# Reaching an Aspartate on a Lysine-Rich Surface

A lone aspartate on a strand, with lysines and an arginine nearby, is the most distinctive feature of this site. It belongs to a bacterial holo-[acyl-carrier-protein] synthase, the enzyme that fits acyl carrier protein with its phosphopantetheine arm. The binder is a nanobody. All structures and all changes in binding described here are predictions, not measurements.

Target: MEIGVDCIPISRFKNIEKNKNLLKKIFTEKEMEYCLKRKPSKQHFAVRFAAKEAILKALYPLNIILPLNQIEILNQEKTGQPYVNIKNLPKKLNIKLSLSHAGNMAIAHALIYK

Starting binder: QVQLVESGGGLVQPGGSLRLSCAASRSISGAYYMGWYRQAPGKERESVASHNLLDGPKYADSVKGRFTISRDNAKNTVYLQMNSLKPEDTAVYYCTTRIGRRFPPSWGQGTQVTVSS

The predicted pose of the binder on its target:
Amino acid sequence: MEIGVDCIPISRFKNIEKNKNLLKKIFTEKEMEYCLKRKPSKQHFAVRFAAKEAILKALYPLNIILPLNQIEILNQEKTGQPYVNIKNLPKKLNIKLSLSHAGNMAIAHALIYK
Amino acid sequence: QVQLVESGGGLVQPGGSLRLSCAASRSISGAYYMGWYRQAPGKERESVASHNLLDGPKYADSVKGRFTISRDNAKNTVYLQMNSLKPEDTAVYYCTTRIGRRFPPSWGQGTQVTVSS
């Protein structure tokens, strides 16, 4: 069982919509669609970035390193619950997320188990 | 672990140019931080150039306008283009990377750059 946590200021993302190249390096099309529908978008991008970083930390002891745009954070349509989609994961792993933000801070916690 | 191997160092005359390469053993397309440090004899290791995913490139004042950091994600390689080299640029140059924002850095072995007549 592996864990990861990350937090990052939401203000780091206040102008992210203007930087299309950066968006594509970090986020998938589905993630961009989800975040850009919401105004302001900055907290939604920030918490997804923190989630990807938390997952990357949890994967690192397992010797798994992925580009950020290959770690997709989506939401269940019915509940809004965040979940993770990773296409080329070399092992079968269960990943649980908890996301939050308050004030200028976004935080994400990832738990990875078999 | 990410293994880093530098190359492209050597002896060059003042005013000359060199391009350092840093090959990574794994994908660096998602890496948060990539950088070049240098250490001259009797001095502490210092940052020369870096690229942060969110903030972009940064350079030491002593190299601004002369050095350029870049990368080729397809080749998993980071470059340092060094122009208008001066004797004070003589040092061992080290490549470093952090996969995520708060990960411990990986370091290369270093490559010697000597700027001398």

## The interface at the start

Residues are numbered sequentially along each chain. The aspartate is the target's Asp6, and the binder's Arg101, in CDR3, forms a salt bridge with it. Nearby, binder Phe103 packs against the target's Leu56, Lys57 and Tyr60. In CDR2, binder Leu53 and Leu54 cover the target's Leu22, Ile26, Arg12, Phe13 and Phe49, while Asp55 pairs with Arg12. In CDR1, binder Arg26 hydrogen-bonds to the target's Asn63.

## CDR1 and the tip of CDR3

Binder Ser29 only grazes the target's Pro67, while Phe103 packs on Leu56, Lys57 and Tyr60. Are S29Y and F103L together likely to strengthen binding? Yes, the prediction is better, and both mutations are carried forward. Tyr29 now packs on the target's Lys25. Leu103 keeps only Tyr60, but Arg102 gains a salt bridge with Asp6. The broader tyrosine may suit the lysine's long chain, though the pair can't be separated.

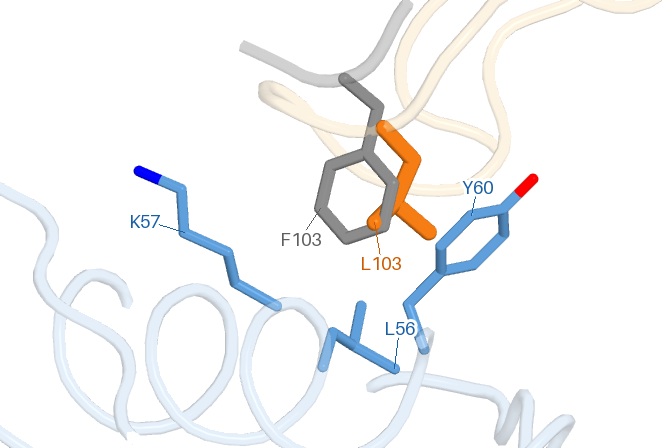
F103L in close-up, with the old side chain gray, the new one orange and the target's Leu56, Lys57 and Tyr60 blue. Throughout, dashed lines are the polar contacts of just the one model drawn; the discussion ignores those that don't recur across predictions.

Next, take Y29W with L103E, which replace the tyrosine on Lys25 and the leucine on Tyr60. What is their impact on binding strength? It is predicted to fall sharply, so the running best stands. The model settles on no clear placement for either new side chain. Glutamate's charge may be a poor match for the face of Tyr60, but the tryptophan could share the blame.

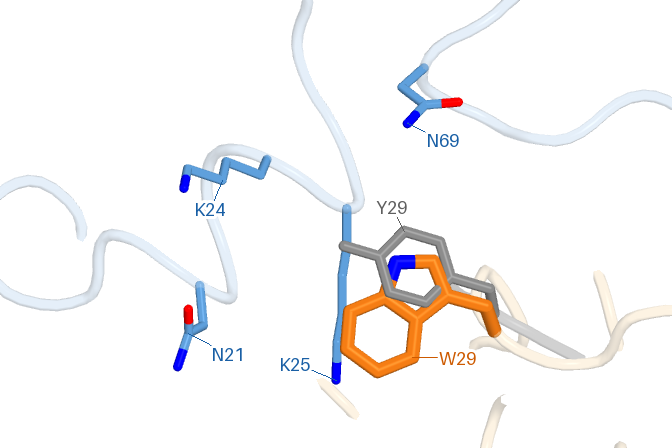
Y29W laid onto the earlier design's pose, near the target's Asn21, Lys24, Lys25 and Asn69.

## The CDR2 leucines and their aspartate

Binder Leu54 packs on the target's Arg12, Phe13 and Phe49. Should we worry that L54V, a single small trim, might wreck binding? Yes, a large loss is predicted, and the leucine stays. No reliable new contacts can be read. Since this mutation stands alone, the loss is its own; valine is shorter and probably fills the space less well.

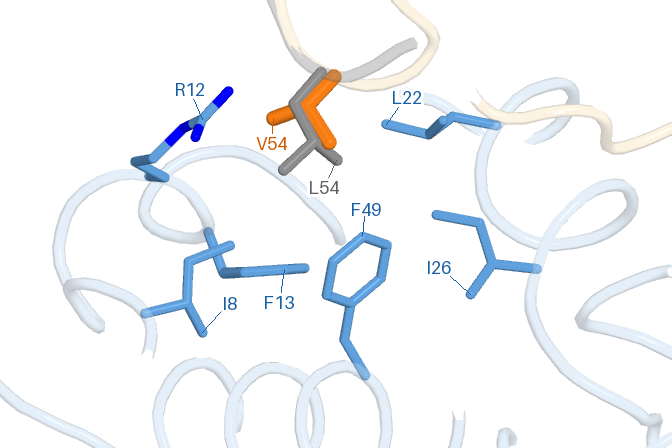
L54V in close-up, with the target's Ile8, Arg12, Phe13, Leu22, Ile26 and Phe49.

Binder Leu53 packs on the target's Leu22 and Ile26, and its neighbor Asp55 holds a salt bridge with Arg12. Is the double mutation L53W, D55W likely to strengthen binding? No, it probably weakens it greatly, and the running best is kept. The modelled pose is too uncertain to show what the tryptophans touch. One of them removes the negative charge facing Arg12, a plausible cost, but the other may matter as much.

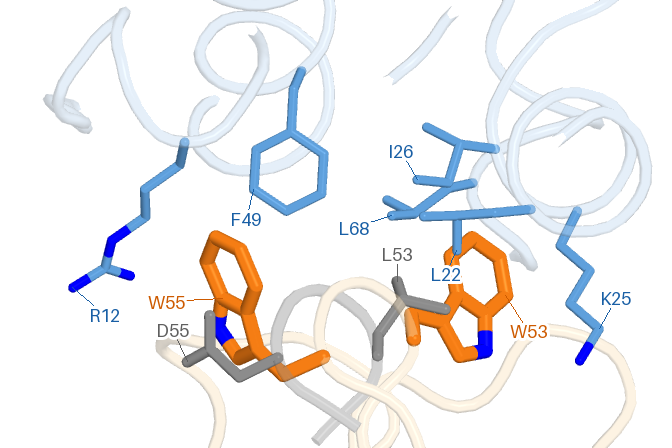
L53W and D55W in close-up, with the target's Arg12, Leu22, Lys25, Ile26, Phe49 and Leu68.

## Around the CDR3 glycine

Binder Asn52, in CDR2, lightly brushes the target's Arg12, and Gly100, in CDR3, does the same to Glu53 and Leu56. Identify the impact of N52T with G100L. Predicted binding strength drops a long way, and neither mutation is kept. The new side chains have no dependable position. Leucine is far bulkier than glycine and may crowd this spot, though the threonine's part is unknown.

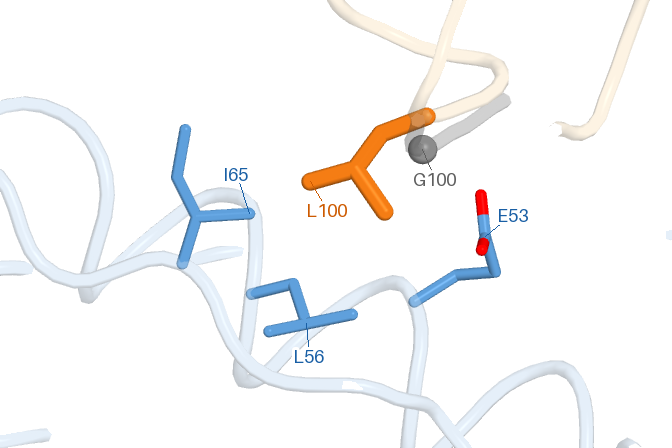
G100L in close-up, with the target's Glu53, Leu56 and Ile65.

The same glycine changes again in G100Y, this time with Y32I. Binder Tyr32, in CDR1, hydrogen-bonds to the target's Arg12 and packs on Phe49. Might this pair wreck binding? Yes, it is expected to be far worse, and the running best doesn't change. Again the new contacts can't be trusted. Isoleucine can't make the tyrosine's side-chain hydrogen bond, and bulk at position 100 may also hurt; the two effects remain tangled.

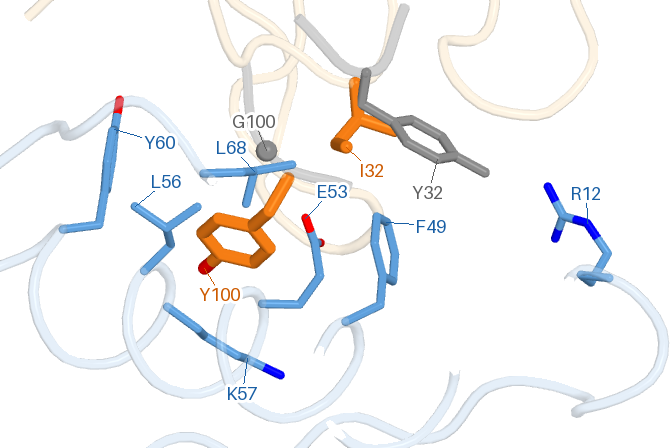
G100Y and Y32I in close-up, with the target's Arg12, Phe49, Glu53, Leu56, Lys57, Tyr60 and Leu68.

## The CDR2 leucine, enlarged

Leu54, on the target's Arg12, Phe13 and Phe49, now grows instead of shrinking. Is L54F likely to strengthen binding? No, the prediction is roughly neutral, and the leucine is retained. Phe54 keeps all three contacts and adds Leu22, while binder Leu53 gains Lys25 and Phe49. Against that, Tyr32 loses Phe49 and Asp55 loses its salt bridge with Arg12. Gains and losses may simply cancel.

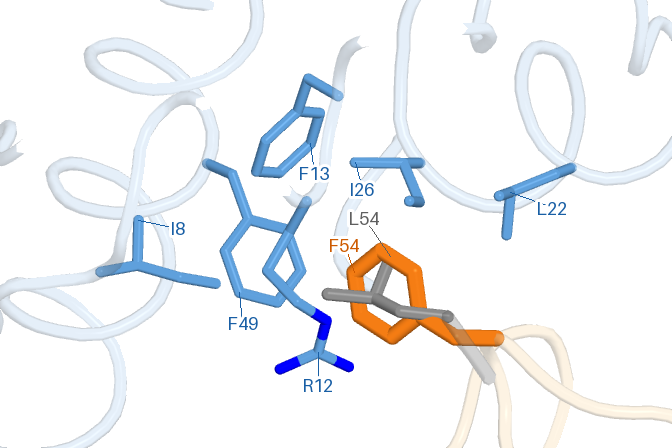
L54F in close-up, with the target's Ile8, Arg12, Phe13, Leu22, Ile26 and Phe49.

## The arginine that meets Asp6

Binder Arg101 has the salt bridge with Asp6, a side-chain hydrogen bond to the backbone of Cys7, and packing on Ile8, Phe49 and Glu53. Gly30, in CDR1, scarcely meets the target's Lys25 and Leu68. What do R101T and G30S do together? Binding strength is predicted to decrease severely, so both are dropped. No firm pose emerges. Threonine has no charge to offer Asp6, a likely reason, but this variant alone can't clear G30S.

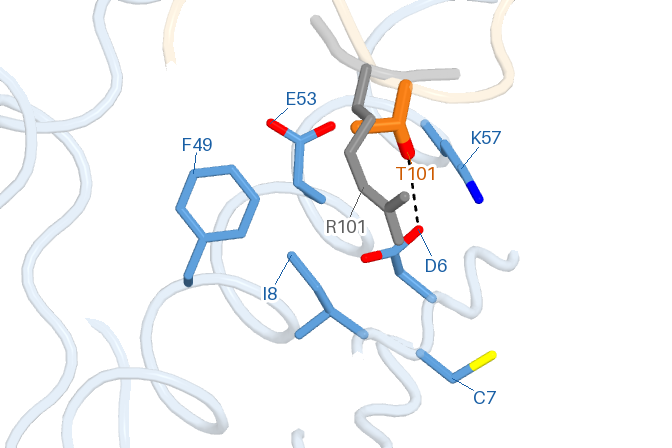
R101T in close-up, with the target's Asp6, Cys7, Ile8, Phe49, Glu53 and Lys57.

Beside it, binder Ile99 packs on the target's Ile65, and Gly100 lies close to Glu53 and Leu56. Is there cause to fear I99Q with G100T? Yes, binding is predicted to worsen badly, and the running best holds. Yet Gln99 still packs on Ile65, and Thr100 packs on Glu53 and Leu56. The contacts don't explain the loss; a polar side chain against Ile65 is one possible factor.

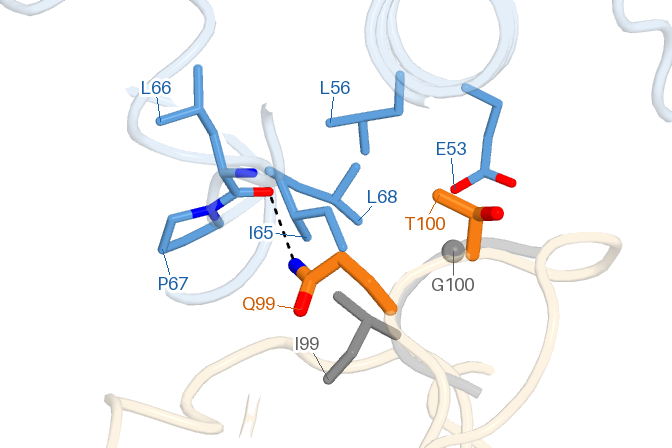
I99Q and G100T in close-up, with the target's Glu53, Leu56, Ile65, Leu66, Pro67 and Leu68.

## The edge of CDR1 and the Asp6 neighborhood

In the running best, binder Arg26 has only slight contact with the target's Ile65. Is R26Y likely to strengthen binding? No, it is probably neutral, and the arginine remains. Tyr26 finds no steady partner. Elsewhere Tyr29 gains Asn69 and Leu103 gains Lys57, while Tyr32 loses its hydrogen bond to Arg12. A residue with so little contact probably has little to lose.

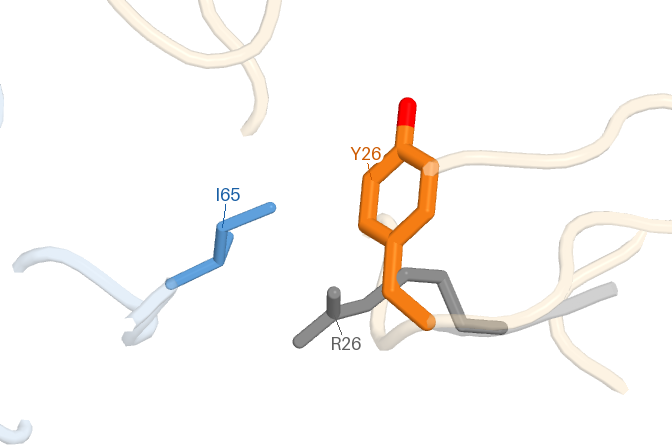
R26Y in close-up, with the target's Ile65.

Binder Met34 touches nothing steadily, whereas Arg102 forms a salt bridge with Asp6. Identify the impact of M34L with R102N. Predicted binding strength increases, and both mutations join the running best. Asn102 hydrogen-bonds to Asp6 and packs on the target's Lys57; Leu34 still has no contact. Asparagine is polar enough to serve the aspartate without adding positive charge beside a lysine, but Leu34 may contribute too.

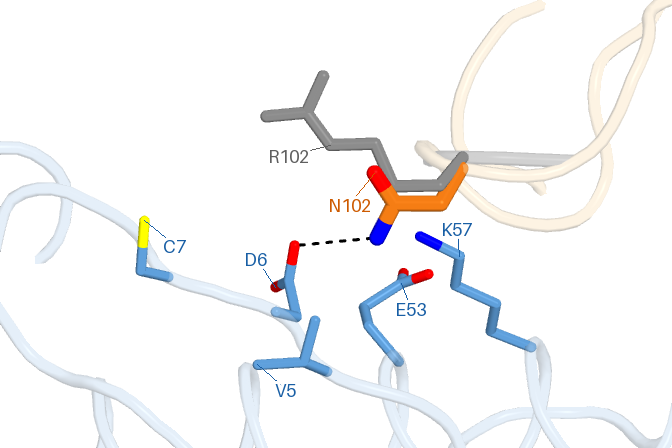
R102N in close-up, with the target's Val5, Asp6, Cys7, Glu53 and Lys57.

That asparagine now changes in N102F, alongside Y29S, which removes the tyrosine on Lys25. Could these two damage binding? Yes, the model expects weaker binding, and neither is adopted. Phe102 still packs on Lys57 but loses Asp6, and Ser29 barely reaches Lys25 and Pro67. Phenylalanine can't hydrogen-bond to an aspartate through its side chain, which may be part of the cost; the smaller serine may be another.

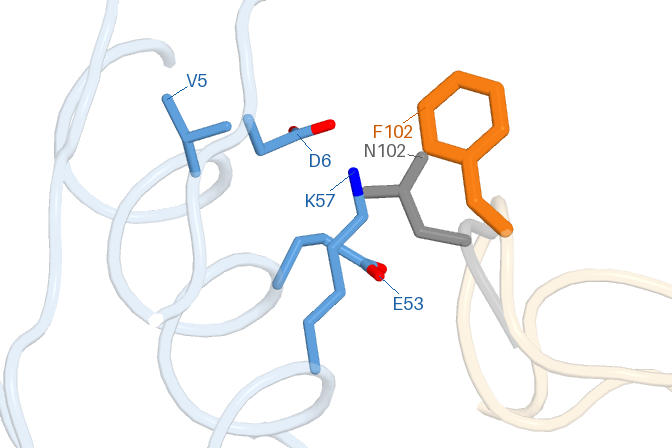
N102F in close-up, with the target's Val5, Asp6, Glu53 and Lys57.

## CDR2 and the end of CDR3

L54V returns, now with P104L. Binder Leu54 still packs on the target's Arg12, Phe13 and Phe49, and Pro104 packs on Tyr60. Is the combination likely to help? No, a large weakening is predicted, and the running best survives. The new side chains aren't placed with confidence. L54V was costly alone, so it probably accounts for much of this, leaving the effect of P104L unreadable.

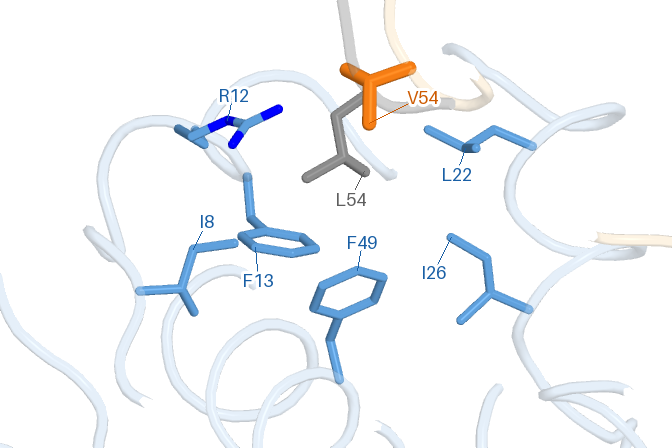
L54V in close-up, with the target's Ile8, Arg12, Phe13, Leu22, Ile26 and Phe49.

Consider N52D with R101Y: Asn52 sits loosely by the target's Arg12, and Arg101 holds Asp6, Cys7 and their neighbors. What happens to binding strength? It is predicted to plunge, so the arginine and asparagine stay. Asp52 does gain a salt bridge with Arg12, but Tyr101 keeps only the backbone hydrogen bond to Glu53. The new charge pair apparently doesn't repay the lost one at Asp6.

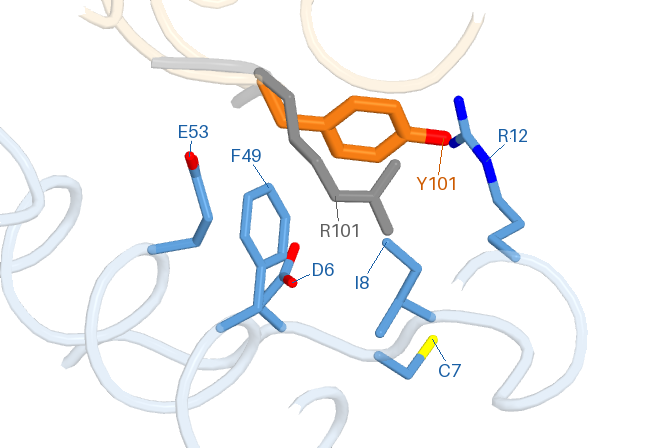
R101Y in close-up, with the target's Asp6, Cys7, Ile8, Arg12, Phe49 and Glu53.

## Where CDR1 meets Leu68

Binder Gly30 barely meets the target's Lys25 and Leu68, and G30S is now tried by itself. Is it a danger to binding? No, it should enhance it, and the serine is carried forward. Ser30 hydrogen-bonds to the backbone of Leu68 and packs on that residue, which a glycine without a side chain can't do. This also suggests that R101T caused the earlier loss when the two were paired.

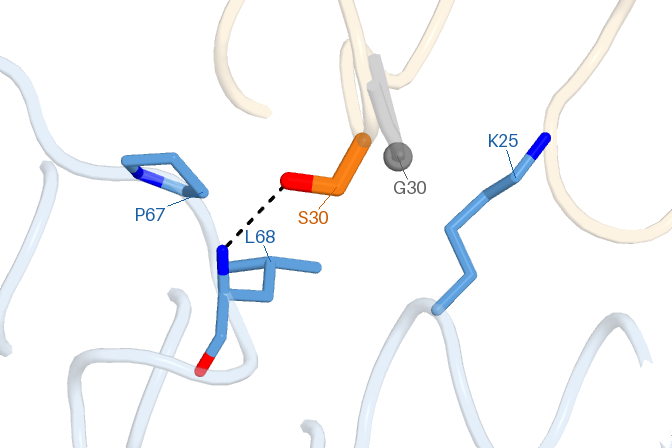
G30S in close-up, with the target's Lys25, Pro67 and Leu68.

Ser30 then becomes threonine in S30T, together with L103D, which replaces the leucine on Lys57 and Tyr60. Is this likely to strengthen binding? No, it probably weakens it greatly, and the running best is unchanged. Thr30 keeps both Leu68 contacts and adds Lys25, while Asp103 keeps only Tyr60. The threonine looks well placed, so suspicion falls on the charged aspartate, without proof.

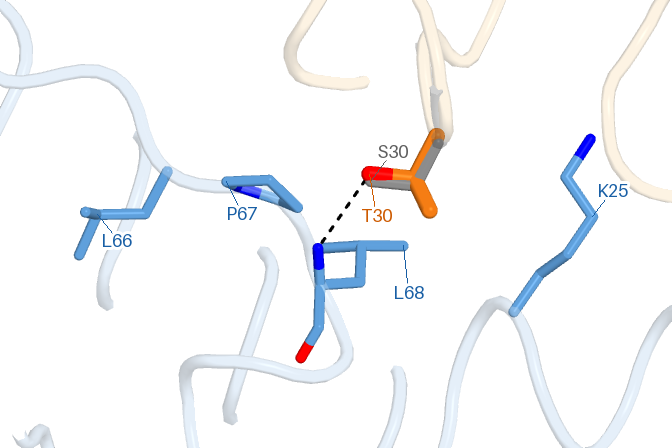
S30T in close-up, with the target's Lys25, Leu66, Pro67 and Leu68.

## Positive charge near Arg12 and Lys25

Binder Tyr32 hydrogen-bonds to the target's Arg12 and packs on Phe49, and Leu53 packs on Leu22, Lys25, Ile26 and Phe49. Identify the impact of Y32K with L53R. Predicted binding strength falls steeply, and both originals stay. No trustworthy contacts replace the old ones. Adding two positive charges near Arg12 and Lys25 probably invites repulsion, though the shares can't be divided.

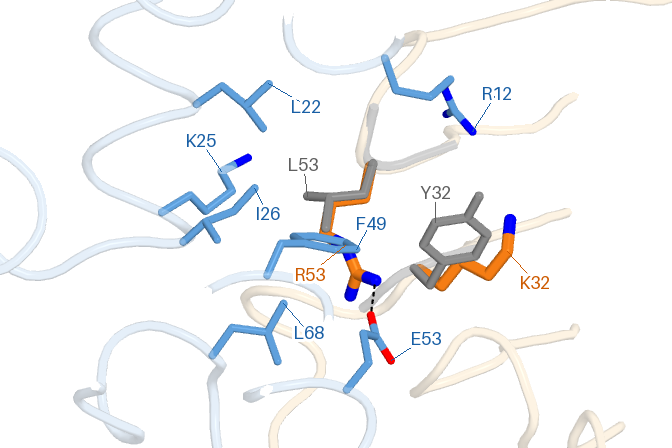
L53R and Y32K in close-up, with the target's Arg12, Leu22, Lys25, Ile26, Phe49, Glu53 and Leu68.

## The design that remains

The overall best is the variant reached with G30S, which also carries S29Y, F103L, M34L and R102N. It is predicted to bind far better than the start.

Final binder: QVQLVESGGGLVQPGGSLRLSCAASRSIYSAYYLGWYRQAPGKERESVASHNLLDGPKYADSVKGRFTISRDNAKNTVYLQMNSLKPEDTAVYYCTTRIGRNLPPSWGQGTQVTVSS

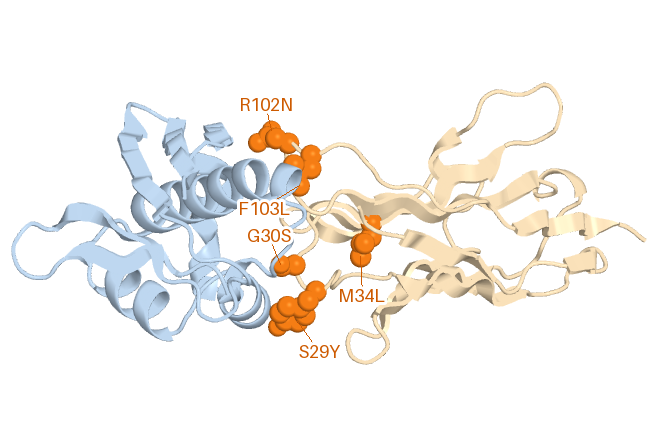
The whole final complex, target pale blue and binder pale orange, with the side chains that differ from the start as orange spheres.

## What this target wants from a binder

The predictions favor a positive side chain at binder position 101 to meet the target's Asp6: threonine and tyrosine there both came with large losses, though each had a companion mutation. At 102, asparagine looks better than phenylalanine, again with partners involved.

The greasy patch around the target's Phe49 favors leucine at 54. Valine alone is costly, while phenylalanine is tolerated. Leucine at 53 and tyrosine at 32 also look worth keeping, and added positive charge there looks risky. Asp55 complements Arg12, but its importance is less certain, since L54F lost that salt bridge at no clear cost.

In CDR1, serine at 30 has the clearest support, and tyrosine at 29 seems to suit Lys25. Position 26 appears forgiving. At 103, an uncharged, greasy side chain fits Tyr60 better than an acid seems to. Finally, glycine at 100 is best left alone: every larger replacement came with a large predicted loss, although never by itself.